# An antibody Fv against a DUF3293 domain-containing protein

This site on a DUF3293 domain-containing protein mixes nonpolar and charged surface. An N-terminal helix exposes alanine and leucine near two arginines, with an acidic loop and a polar C-terminal helix close by. A binder has to cover the nonpolar patches while leaving the polar groups with partners.

Target sequence: MSQREAALLQAYRETDYRVRLAGGGHASIHIGHALPAALQAPPEGGGFLTAWNPDSEPRSRADNRQAQRQLLQQLQTLPGCQWRAGLGIGRTGWHEASLWITGLTAIQLDRLAVQYGQRAWVGTDADGKAVLRFSGELAQQAATA

Starting Fv: VH: QVQLQESGPGLVAPSQSLSITCTVSGFSLKISIVNWVRQPPGKGLEWLGMIIWGGNTAYNSALKSRLSISKDNSKSQVFLKMNSLHTDDTARYYCAREKRERWPYWGQGTTVTVSS VL: DIVLTQSPASLSASVGETVTITCRASGNIRRILAWYQQKQGKSPQLLVYYANKLADGVPSRFSGSGSGTQYSLKINSLQPDDFGSYYCQHTYSDTTFGGGTKLEIK

Co-folded model of the target and the binder:
Amino acid sequence: MSQREAALLQAYRETDYRVRLAGGGHASIHIGHALPAALQAPPEGGGFLTAWNPDSEPRSRADNRQAQRQLLQQLQTLPGCQWRAGLGIGRTGWHEASLWITGLTAIQLDRLAVQYGQRAWVGTDADGKAVLRFSGELAQQAATA
Amino acid sequence: QVQLQESGPGLVAPSQSLSITCTVSGFSLKISIVNWVRQPPGKGLEWLGMIIWGGNTAYNSALKSRLSISKDNSKSQVFLKMNSLHTDDTARYYCAREKRERWPYWGQGTTVTVSS
Amino acid sequence: DIVLTQSPASLSASVGETVTITCRASGNIRRILAWYQQKQGKSPQLLVYYANKLADGVPSRFSGSGSGTQYSLKINSLQPDDFGSYYCQHTYSDTTFGGGTKLEIK
Repeated sequence: MSQREAALLQAYRETDYRVRLAGGGHASIHIGHALPAALQAPPEGGGFLTAWNPDSEPRSRADNRQAQRQLLQQLQTLPGCQWRAGLGIGRTGWHEASLWITGLTAIQLDRLAVQYGQRAWVGTDADGKAVLRFSGELAQQAATA
Repeated sequence: QVQLQESGPGLVAPSQSLSITCTVSGFSLKISIVNWVRQPPGKGLEWLGMIIWGGNTAYNSALKSRLSISKDNSKSQVFLKMNSLHTDDTARYYCAREKRERWPYWGQGTTVTVSS
Repeated sequence: DIVLTQSPASLSASVGETVTITCRASGNIRRILAWYQQKQGKSPQLLVYYANKLADGVPSRFSGSGSGTQYSLKINSLQPDDFGSYYCQHTYSDTTFGGGTKLEIK
């Protein structure tokens, strides 16, 4: 693992990926750890994504809300897709409105992350742990397989 | 609207330390990656290192023992320090904002001359 | 570290010609390669990223190609403004730049 990859992974590991629970309260997803039981995630897990600040460019609150609404409208067209409100909370106090999404494949989630200009997203690995996914890598692997 | 501007000492003696400040506007360091690059006169570009939004750093392995990159999010500033200067550290020093494996925004650079 | 080798180191051409600059990587960089133009006394300007995608505002006479370890930048119908230096760069791992190609008017 290069120094660049290690620095990026550490920055993502320091982020609290918080999901609002159906009955109230929150559960926190942390990269490298099992998904919290309170999420009641399906066996295949899910993905944590945002539409905020595409390409890491600060946008107005109105633009970010519009982008998040567009993502929600798109998810509503997908059979079996479910989501919950989430919040990505960085170590420095920044935060972004996000979604915890279930009922989609990892490749579908990866394509959404690319579509909304996100550098990375939080997926679920085969062991049920939260894993950092760099946007476009899964879709690219599937296309070349 | 996105701007980066380097500010450095101009002339520095050998064996001393170099400090350069990259002041940014039009984007937030809290969510951004900034890279440092230098270019000796008449020569190519050499990556020095980077700082991630969370404060994590990576450095050119050949220079790592002499380099330190830090930032102050509230002042919109990134800092490069280089110790134990030699005359071949004479170069134009740039900071650049990275987004998704590309650097669309660079500062104009600042020239640092290492000479007695 | 992955080494990028650019060729040629310098190239002379006339306005209206088509030129190709190559960049060879010492290991597979999975198309995470960018091209920059640098005019004398100026900062580098992004031309191409992800091997073949044009940056905003770059004319379509510029094109990039390649995969694995072999990459190219092609400039069709050279204009006077195209003369300067060109650098490839990868960010697949710890960043490195190619040695540069100086494109001069014949």

All structures and effects here come from a prediction model, and real binding may differ. Numbering is sequential along each chain, not Kabat. Fv residues are labelled heavy or light, and all others belong to the target. Each step was compared with the parent sequence, the best design up to that point.

## Loops around the N-terminal helix

Step 1 combined heavy S28A, heavy K99R and light D94G, and the variant was predicted to bind more weakly than the parent sequence. Heavy S28 had grazed P58, heavy K99 had formed a salt bridge with E57, and light D94 had hydrogen-bonded to the backbone of Q3 and R4. The variant could not be placed reliably, so the cause stayed open.

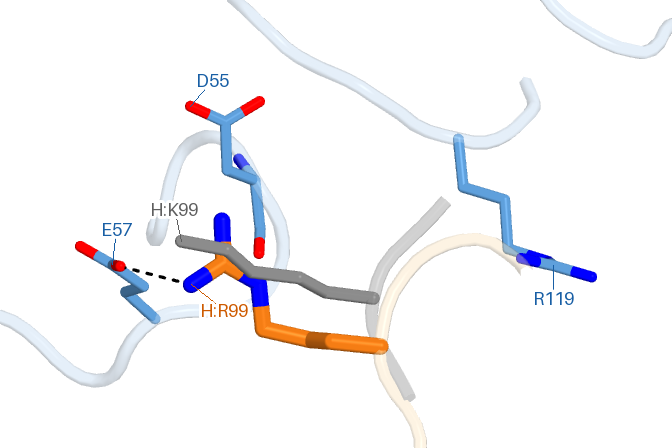
Heavy K99R near D55, E57 and R119, with the old side chain gray, the new one orange and target residues blue. Only one of the repeated predictions is pictured each time, with dashes for its possible hydrogen bonds; the text goes by what most predictions agree on, which may be fewer bonds.

The short version for step 2, light S93Y: likely worse binding. The serine in CDR-L3 had brushed S2 and R4. A tyrosine may have been too bulky there, though no dependable structure emerged to show it.

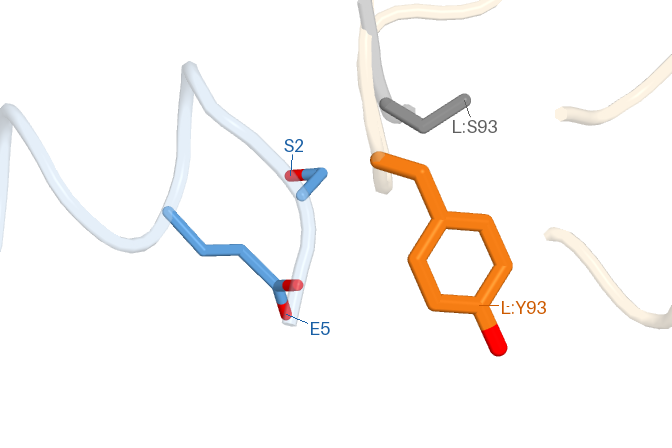
Light S93Y near S2 and E5.

In step 3, grafting heavy W53F, light R30A and light S93D onto the parent sequence loosened its predicted grip. Heavy W53 had covered L8, A11, Y12 and R119, whereas the two light residues had made only glancing contacts. The smaller ring may have covered less, but the pose was uncertain and no mutation was isolated.

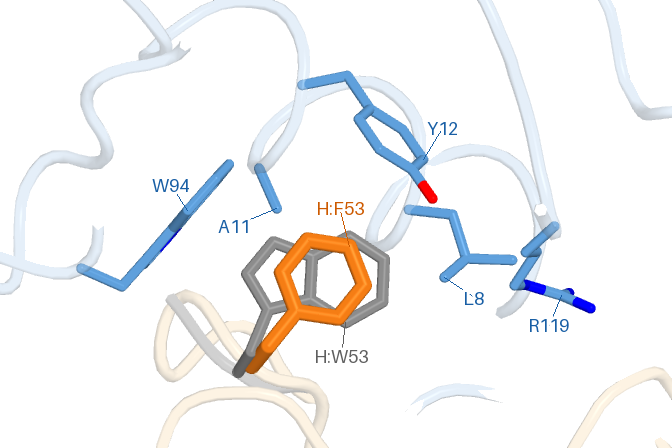
Heavy W53F among L8, A11, Y12, W94 and R119.

## CDR-H3 and the neighboring loops

The light Y50L variant of step 4 was a stronger predicted binder and became the parent sequence. Neither residue at this CDR-L2 position touched the target consistently. Heavy E98, however, gained a salt bridge with R119, and heavy R100 a hydrogen bond to the S135 backbone, suggesting an indirect effect on CDR-H3.

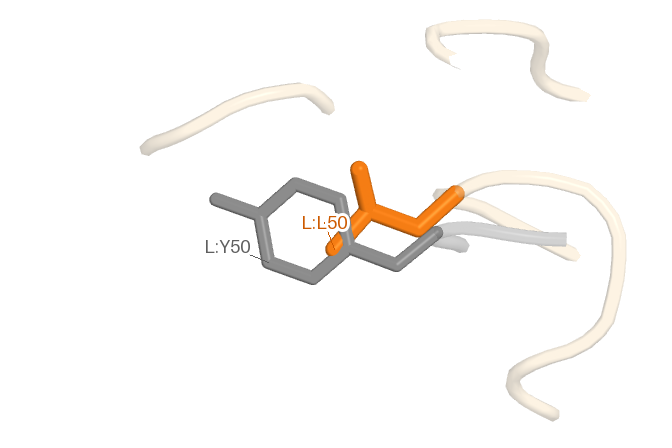
Light Y50L, with no target residue close enough to draw.

For step 5, heavy I52V, heavy R100Y and light R30H, the short version was likely much better binding, and all three were kept. Heavy Y100 gave up the arginine's bond to S135 but lay against R119, F134 and L138, hydrogen-bonded to Y12, and bonded to R4 through its backbone. Heavy V52 added A11 to its contacts with A7 and L8, and light H30 made a new hydrogen bond to Q140. Heavy E98 lost its bridge to R119. The tyrosine made the most visible difference, but the gain belonged to the set.

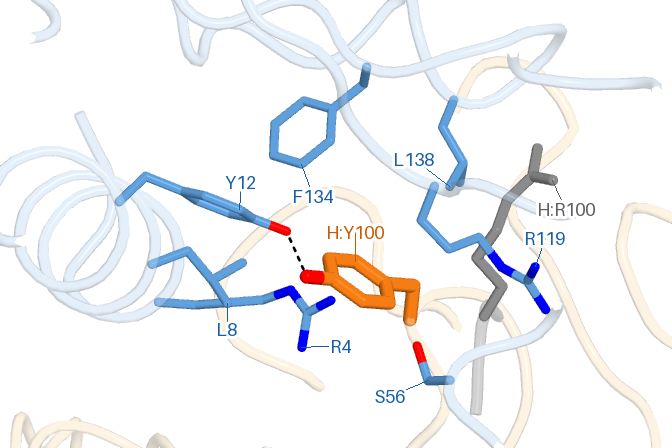
Heavy R100Y among R4, L8, Y12, R119, F134 and L138.

Adding heavy I31S, heavy V52L and heavy E101Q in step 6 greatly loosened the modelled grip. Heavy I31 had rested on W94, heavy V52 had fitted against the helix, and heavy E101 had paired with R119. Lost nonpolar contact, crowding and a lost charge were all plausible causes, but the model found no trustworthy pose.

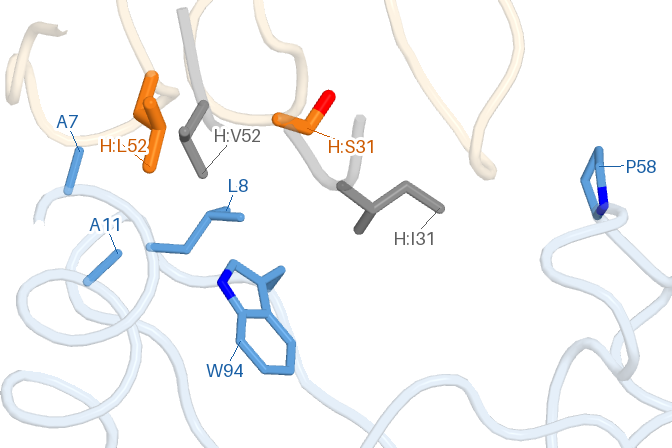
Heavy V52L and I31S with A7, L8, A11, P58 and W94.

The step 7 variant, with heavy G54S, heavy N56Q and light H30Q, was predicted to bind far more weakly. Heavy S54 touched A11 but lacked the glycine's backbone hydrogen bond to R91, possibly because the loop needed glycine's flexibility. Heavy Q56 kept A7 and Q10 but lost A11, and light Q30 let go of Q140.

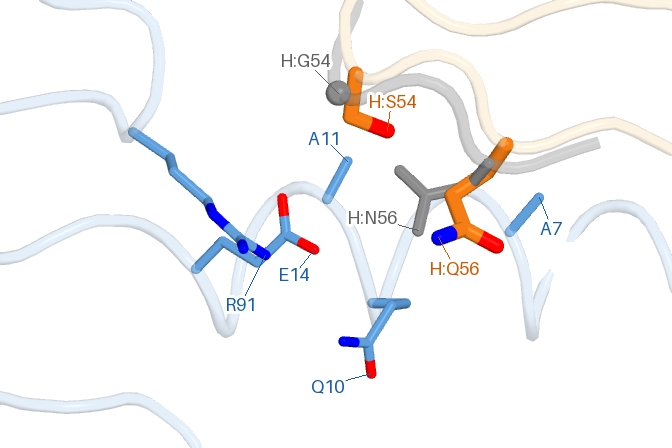
Heavy N56Q and G54S near A7, Q10, A11, E14 and R91.

The short version for step 8, heavy Y100R alone: likely much worse binding. The restored arginine formed a salt bridge with D55 and a hydrogen bond to S135, but lost the tyrosine's contacts with R4, Y12, F134 and L138. A salt bridge apparently could not replace a ring in this partly nonpolar pocket.

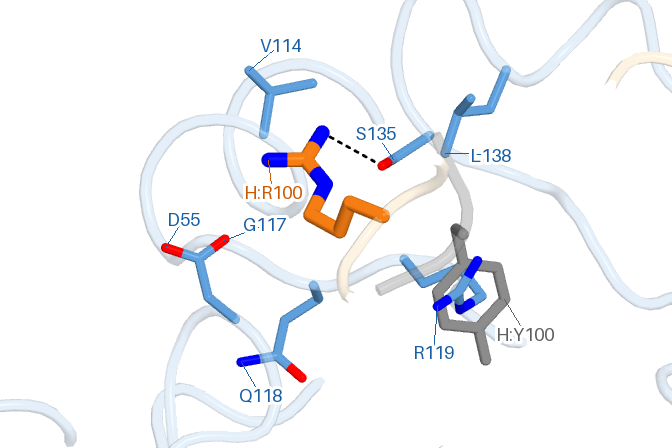
Heavy Y100R near D55, G117, R119, S135 and L138.

Grafting on light D94N in step 9 left the predicted grip about the same, and the aspartate stayed. Asparagine lost some contact with S2 and Q3 but kept the hydrogen bonds to the Q3 and R4 backbone, so the negative charge seemed dispensable.

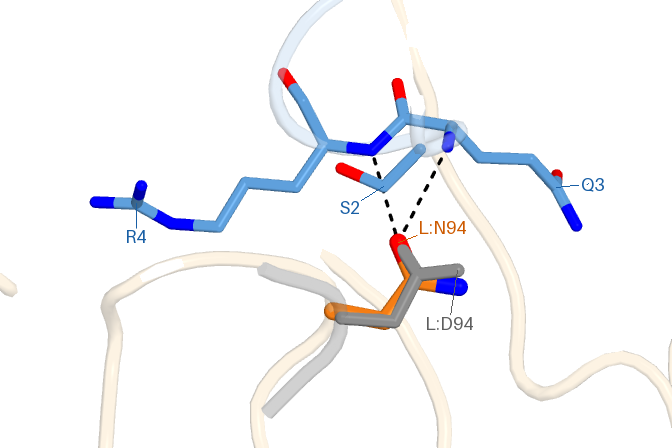
Light D94N beside S2, Q3 and R4.

The heavy R102Y variant of step 10 was a much weaker predicted binder. The arginine had sat close to the like-charged R119, while the tyrosine made no lasting contact. Heavy Y100 lost its bond to Y12, heavy K99 its bond to the D55 backbone, and heavy I33 its contact with L8. The arginine may have held CDR-H3 in shape despite the repulsion.

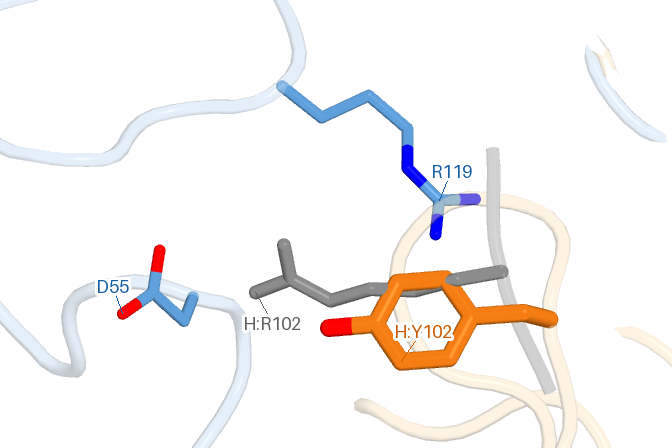
Heavy R102Y near D55 and R119.

## The helix face, the acidic loop and the Y12 pocket

Step 11, heavy K30R, heavy N56G and heavy A58I, came down to likely much worse binding. Heavy K30 had only skimmed T92, but heavy N56 had lain along A7, Q10 and A11, and heavy A58 against Q3. Removing one side chain and enlarging another may have spoiled the fit to the helix, although the variant's structure was too uncertain to tell.

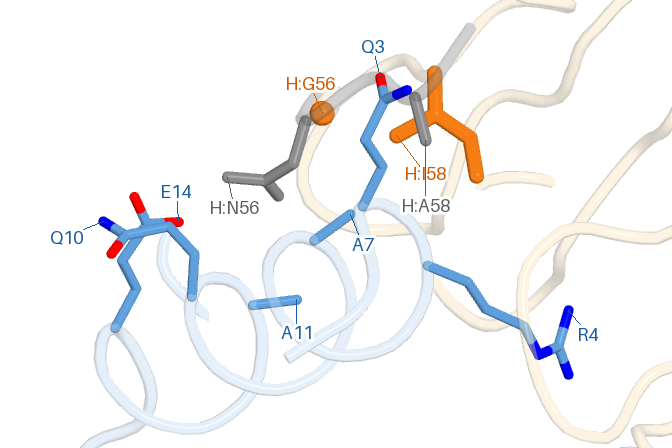
Heavy A58I and N56G along Q3, R4, A7, Q10 and A11.

In step 12, introducing heavy Y100F, light L50F and light Y92Q sharply loosened the computed grip. Lacking the hydroxyl, heavy F100 made no bond to Y12 and retained only R119. Light F50 met L138 where the leucine had come to touch E137, and light Q92 largely lost the tyrosine's contact with Q141. The hydroxyl may have anchored the heavy ring, but it was not tested alone.

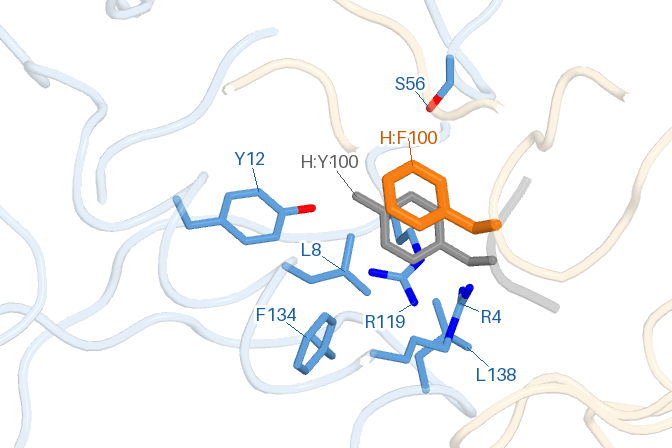
Heavy Y100F among R4, L8, Y12, R119, F134 and L138.

The step 13 variant, with heavy G26S, heavy R97I and light D94N, was predicted to bind more strongly and became the parent sequence. Heavy position 26 stayed clear of the target, and light N94 kept the bonds to Q3 and R4. Heavy I97 gave up the arginine's bonds to S56 and E57, while heavy F27 settled against P58 and heavy Y105 against E57. Since light D94N alone had been neutral, the heavy mutations probably contributed, perhaps by letting these rings approach the loop.

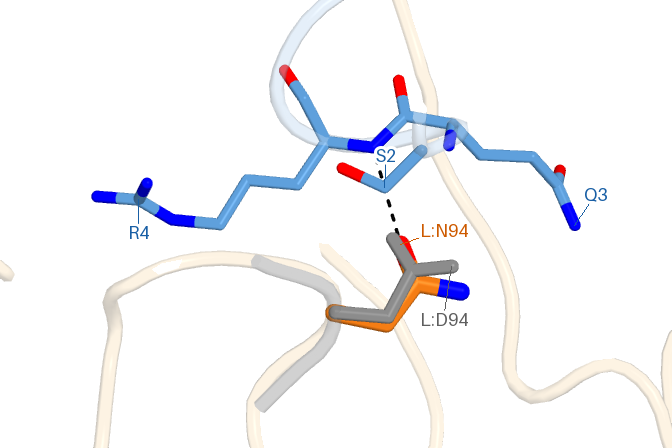
Light D94N at S2, Q3 and R4.

The short version for step 14, heavy N56Q: likely no change, so it was not kept. Glutamine preserved the contacts with A7, Q10 and A11 and reached E14 with a hydrogen bond, while heavy V52 lost A11 and light L50 lost E137. This suggested that the drop in step 7 had involved the other mutations.

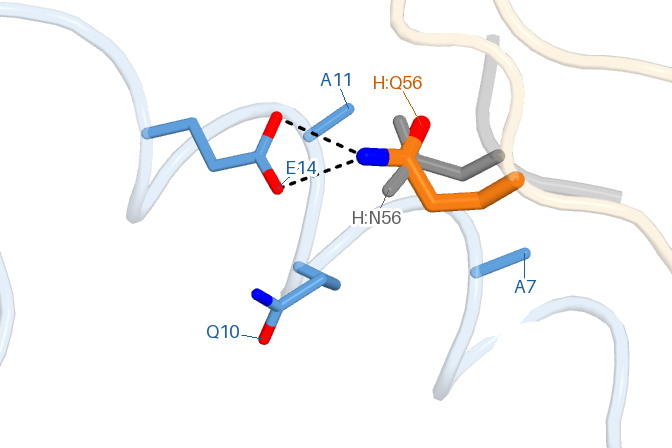
Heavy N56Q along A7, Q10, A11 and E14.

Grafting on heavy I31A, heavy Y59I and heavy Y105H in step 15 greatly weakened the predicted grip. Heavy A31 lost the isoleucine's contacts with N53 and P58, and heavy H105 lost the tyrosine's hydrogen bond to E57. Heavy I59 kept its backbone bond to Q3, so thinner coverage of the acidic loop seemed the likelier cause.

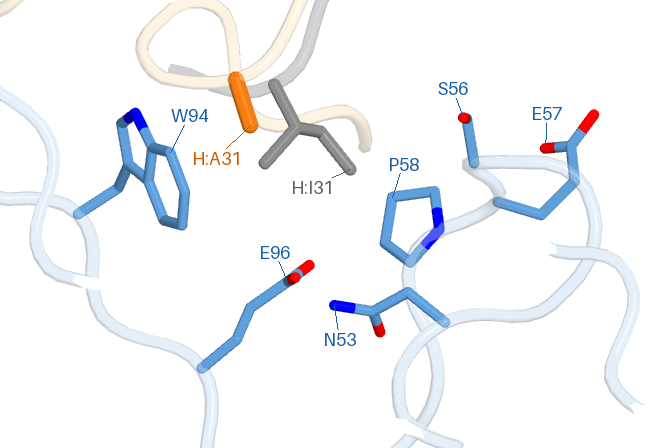
Heavy I31A near N53, E57, P58 and W94.

With heavy Y100I, heavy E101I and light R31Y, the step 16 variant was a far weaker predicted binder. Heavy I100 touched Y12, R119 and F134 but lacked the tyrosine's hydrogen bonds, and heavy I101 could not replace the salt bridge to R119. Light Y31 reached Q140 and T144 where the arginine had just grazed E137, which apparently did not compensate.

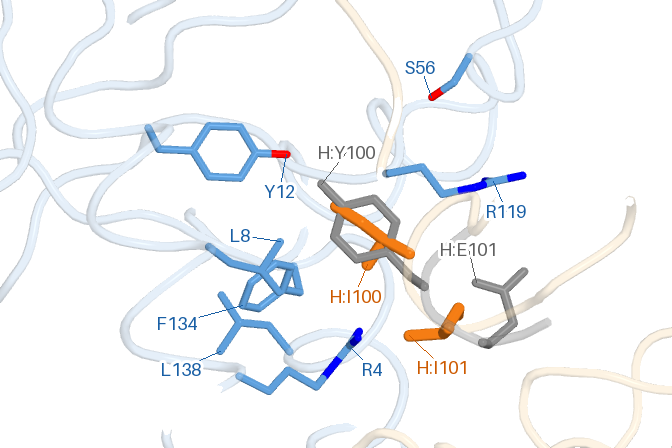
Heavy Y100I and E101I near R4, Y12, R119 and F134.

Step 17, heavy I31T, heavy K99R and heavy Y100L, amounted to likely much worse binding. Heavy T31 touched W94 instead of N53 and P58. Heavy R99 kept the salt bridge with E57 and added hydrogen bonds. Heavy L100 still met L8, R119 and F134 but lost R4, Y12 and L138, again suggesting that nonpolar bulk alone did not satisfy the pocket.

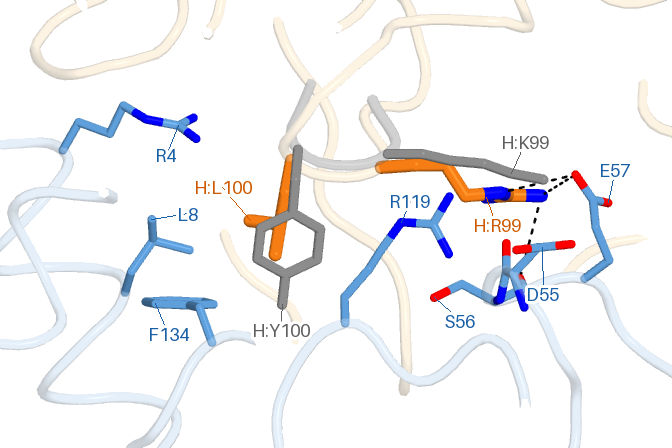
Heavy Y100L and K99R with R4, L8, D55, E57, R119 and F134.

## What the site wants

The best design was the step 13 variant, predicted to bind far better than the start. It carried heavy G26S, I52V, R97I and R100Y, and light R30H, Y50L and D94N.

Final Fv: VH: QVQLQESGPGLVAPSQSLSITCTVSSFSLKISIVNWVRQPPGKGLEWLGMIVWGGNTAYNSALKSRLSISKDNSKSQVFLKMNSLHTDDTARYYCAIEKYERWPYWGQGTTVTVSS VL: DIVLTQSPASLSASVGETVTITCRASGNIHRILAWYQQKQGKSPQLLVYLANKLADGVPSRFSGSGSGTQYSLKINSLQPDDFGSYYCQHTYSNTTFGGGTKLEIK

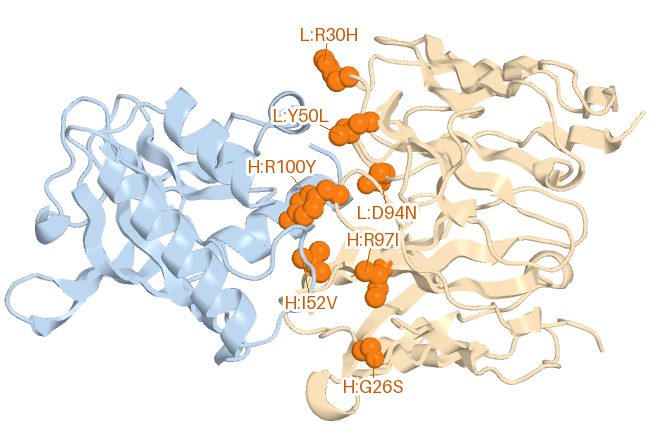
The final complex, with the target pale blue, the Fv pale orange and side chains that differ from the start as orange spheres.

The predictions most clearly favored tyrosine at heavy 100, with a ring against L8, R119, F134 and L138 and a hydrogen bond to Y12. Around it they favored complementary charges, with heavy E98 at R4, heavy K99 at E57 and heavy E101 at R119.

On the N-terminal helix, the preferred design used compact heavy V52 and A58, the large ring of heavy W53, and an amide at heavy 56, with heavy G54 bonding to R91. Light 94 accepted aspartate or asparagine. Heavy F27, I31 and Y105 covered the acidic loop, while light H30 and Y92 met Q140 and Q141. Many of these positions were changed only in groups, so their individual roles remained inferences.

The predictions argued against replacing heavy Y100, putting tyrosine at light 93, and trading heavy R102 for tyrosine to relieve its apparent repulsion. Every variant that shrank heavy I31 also fared worse, though always alongside other mutations.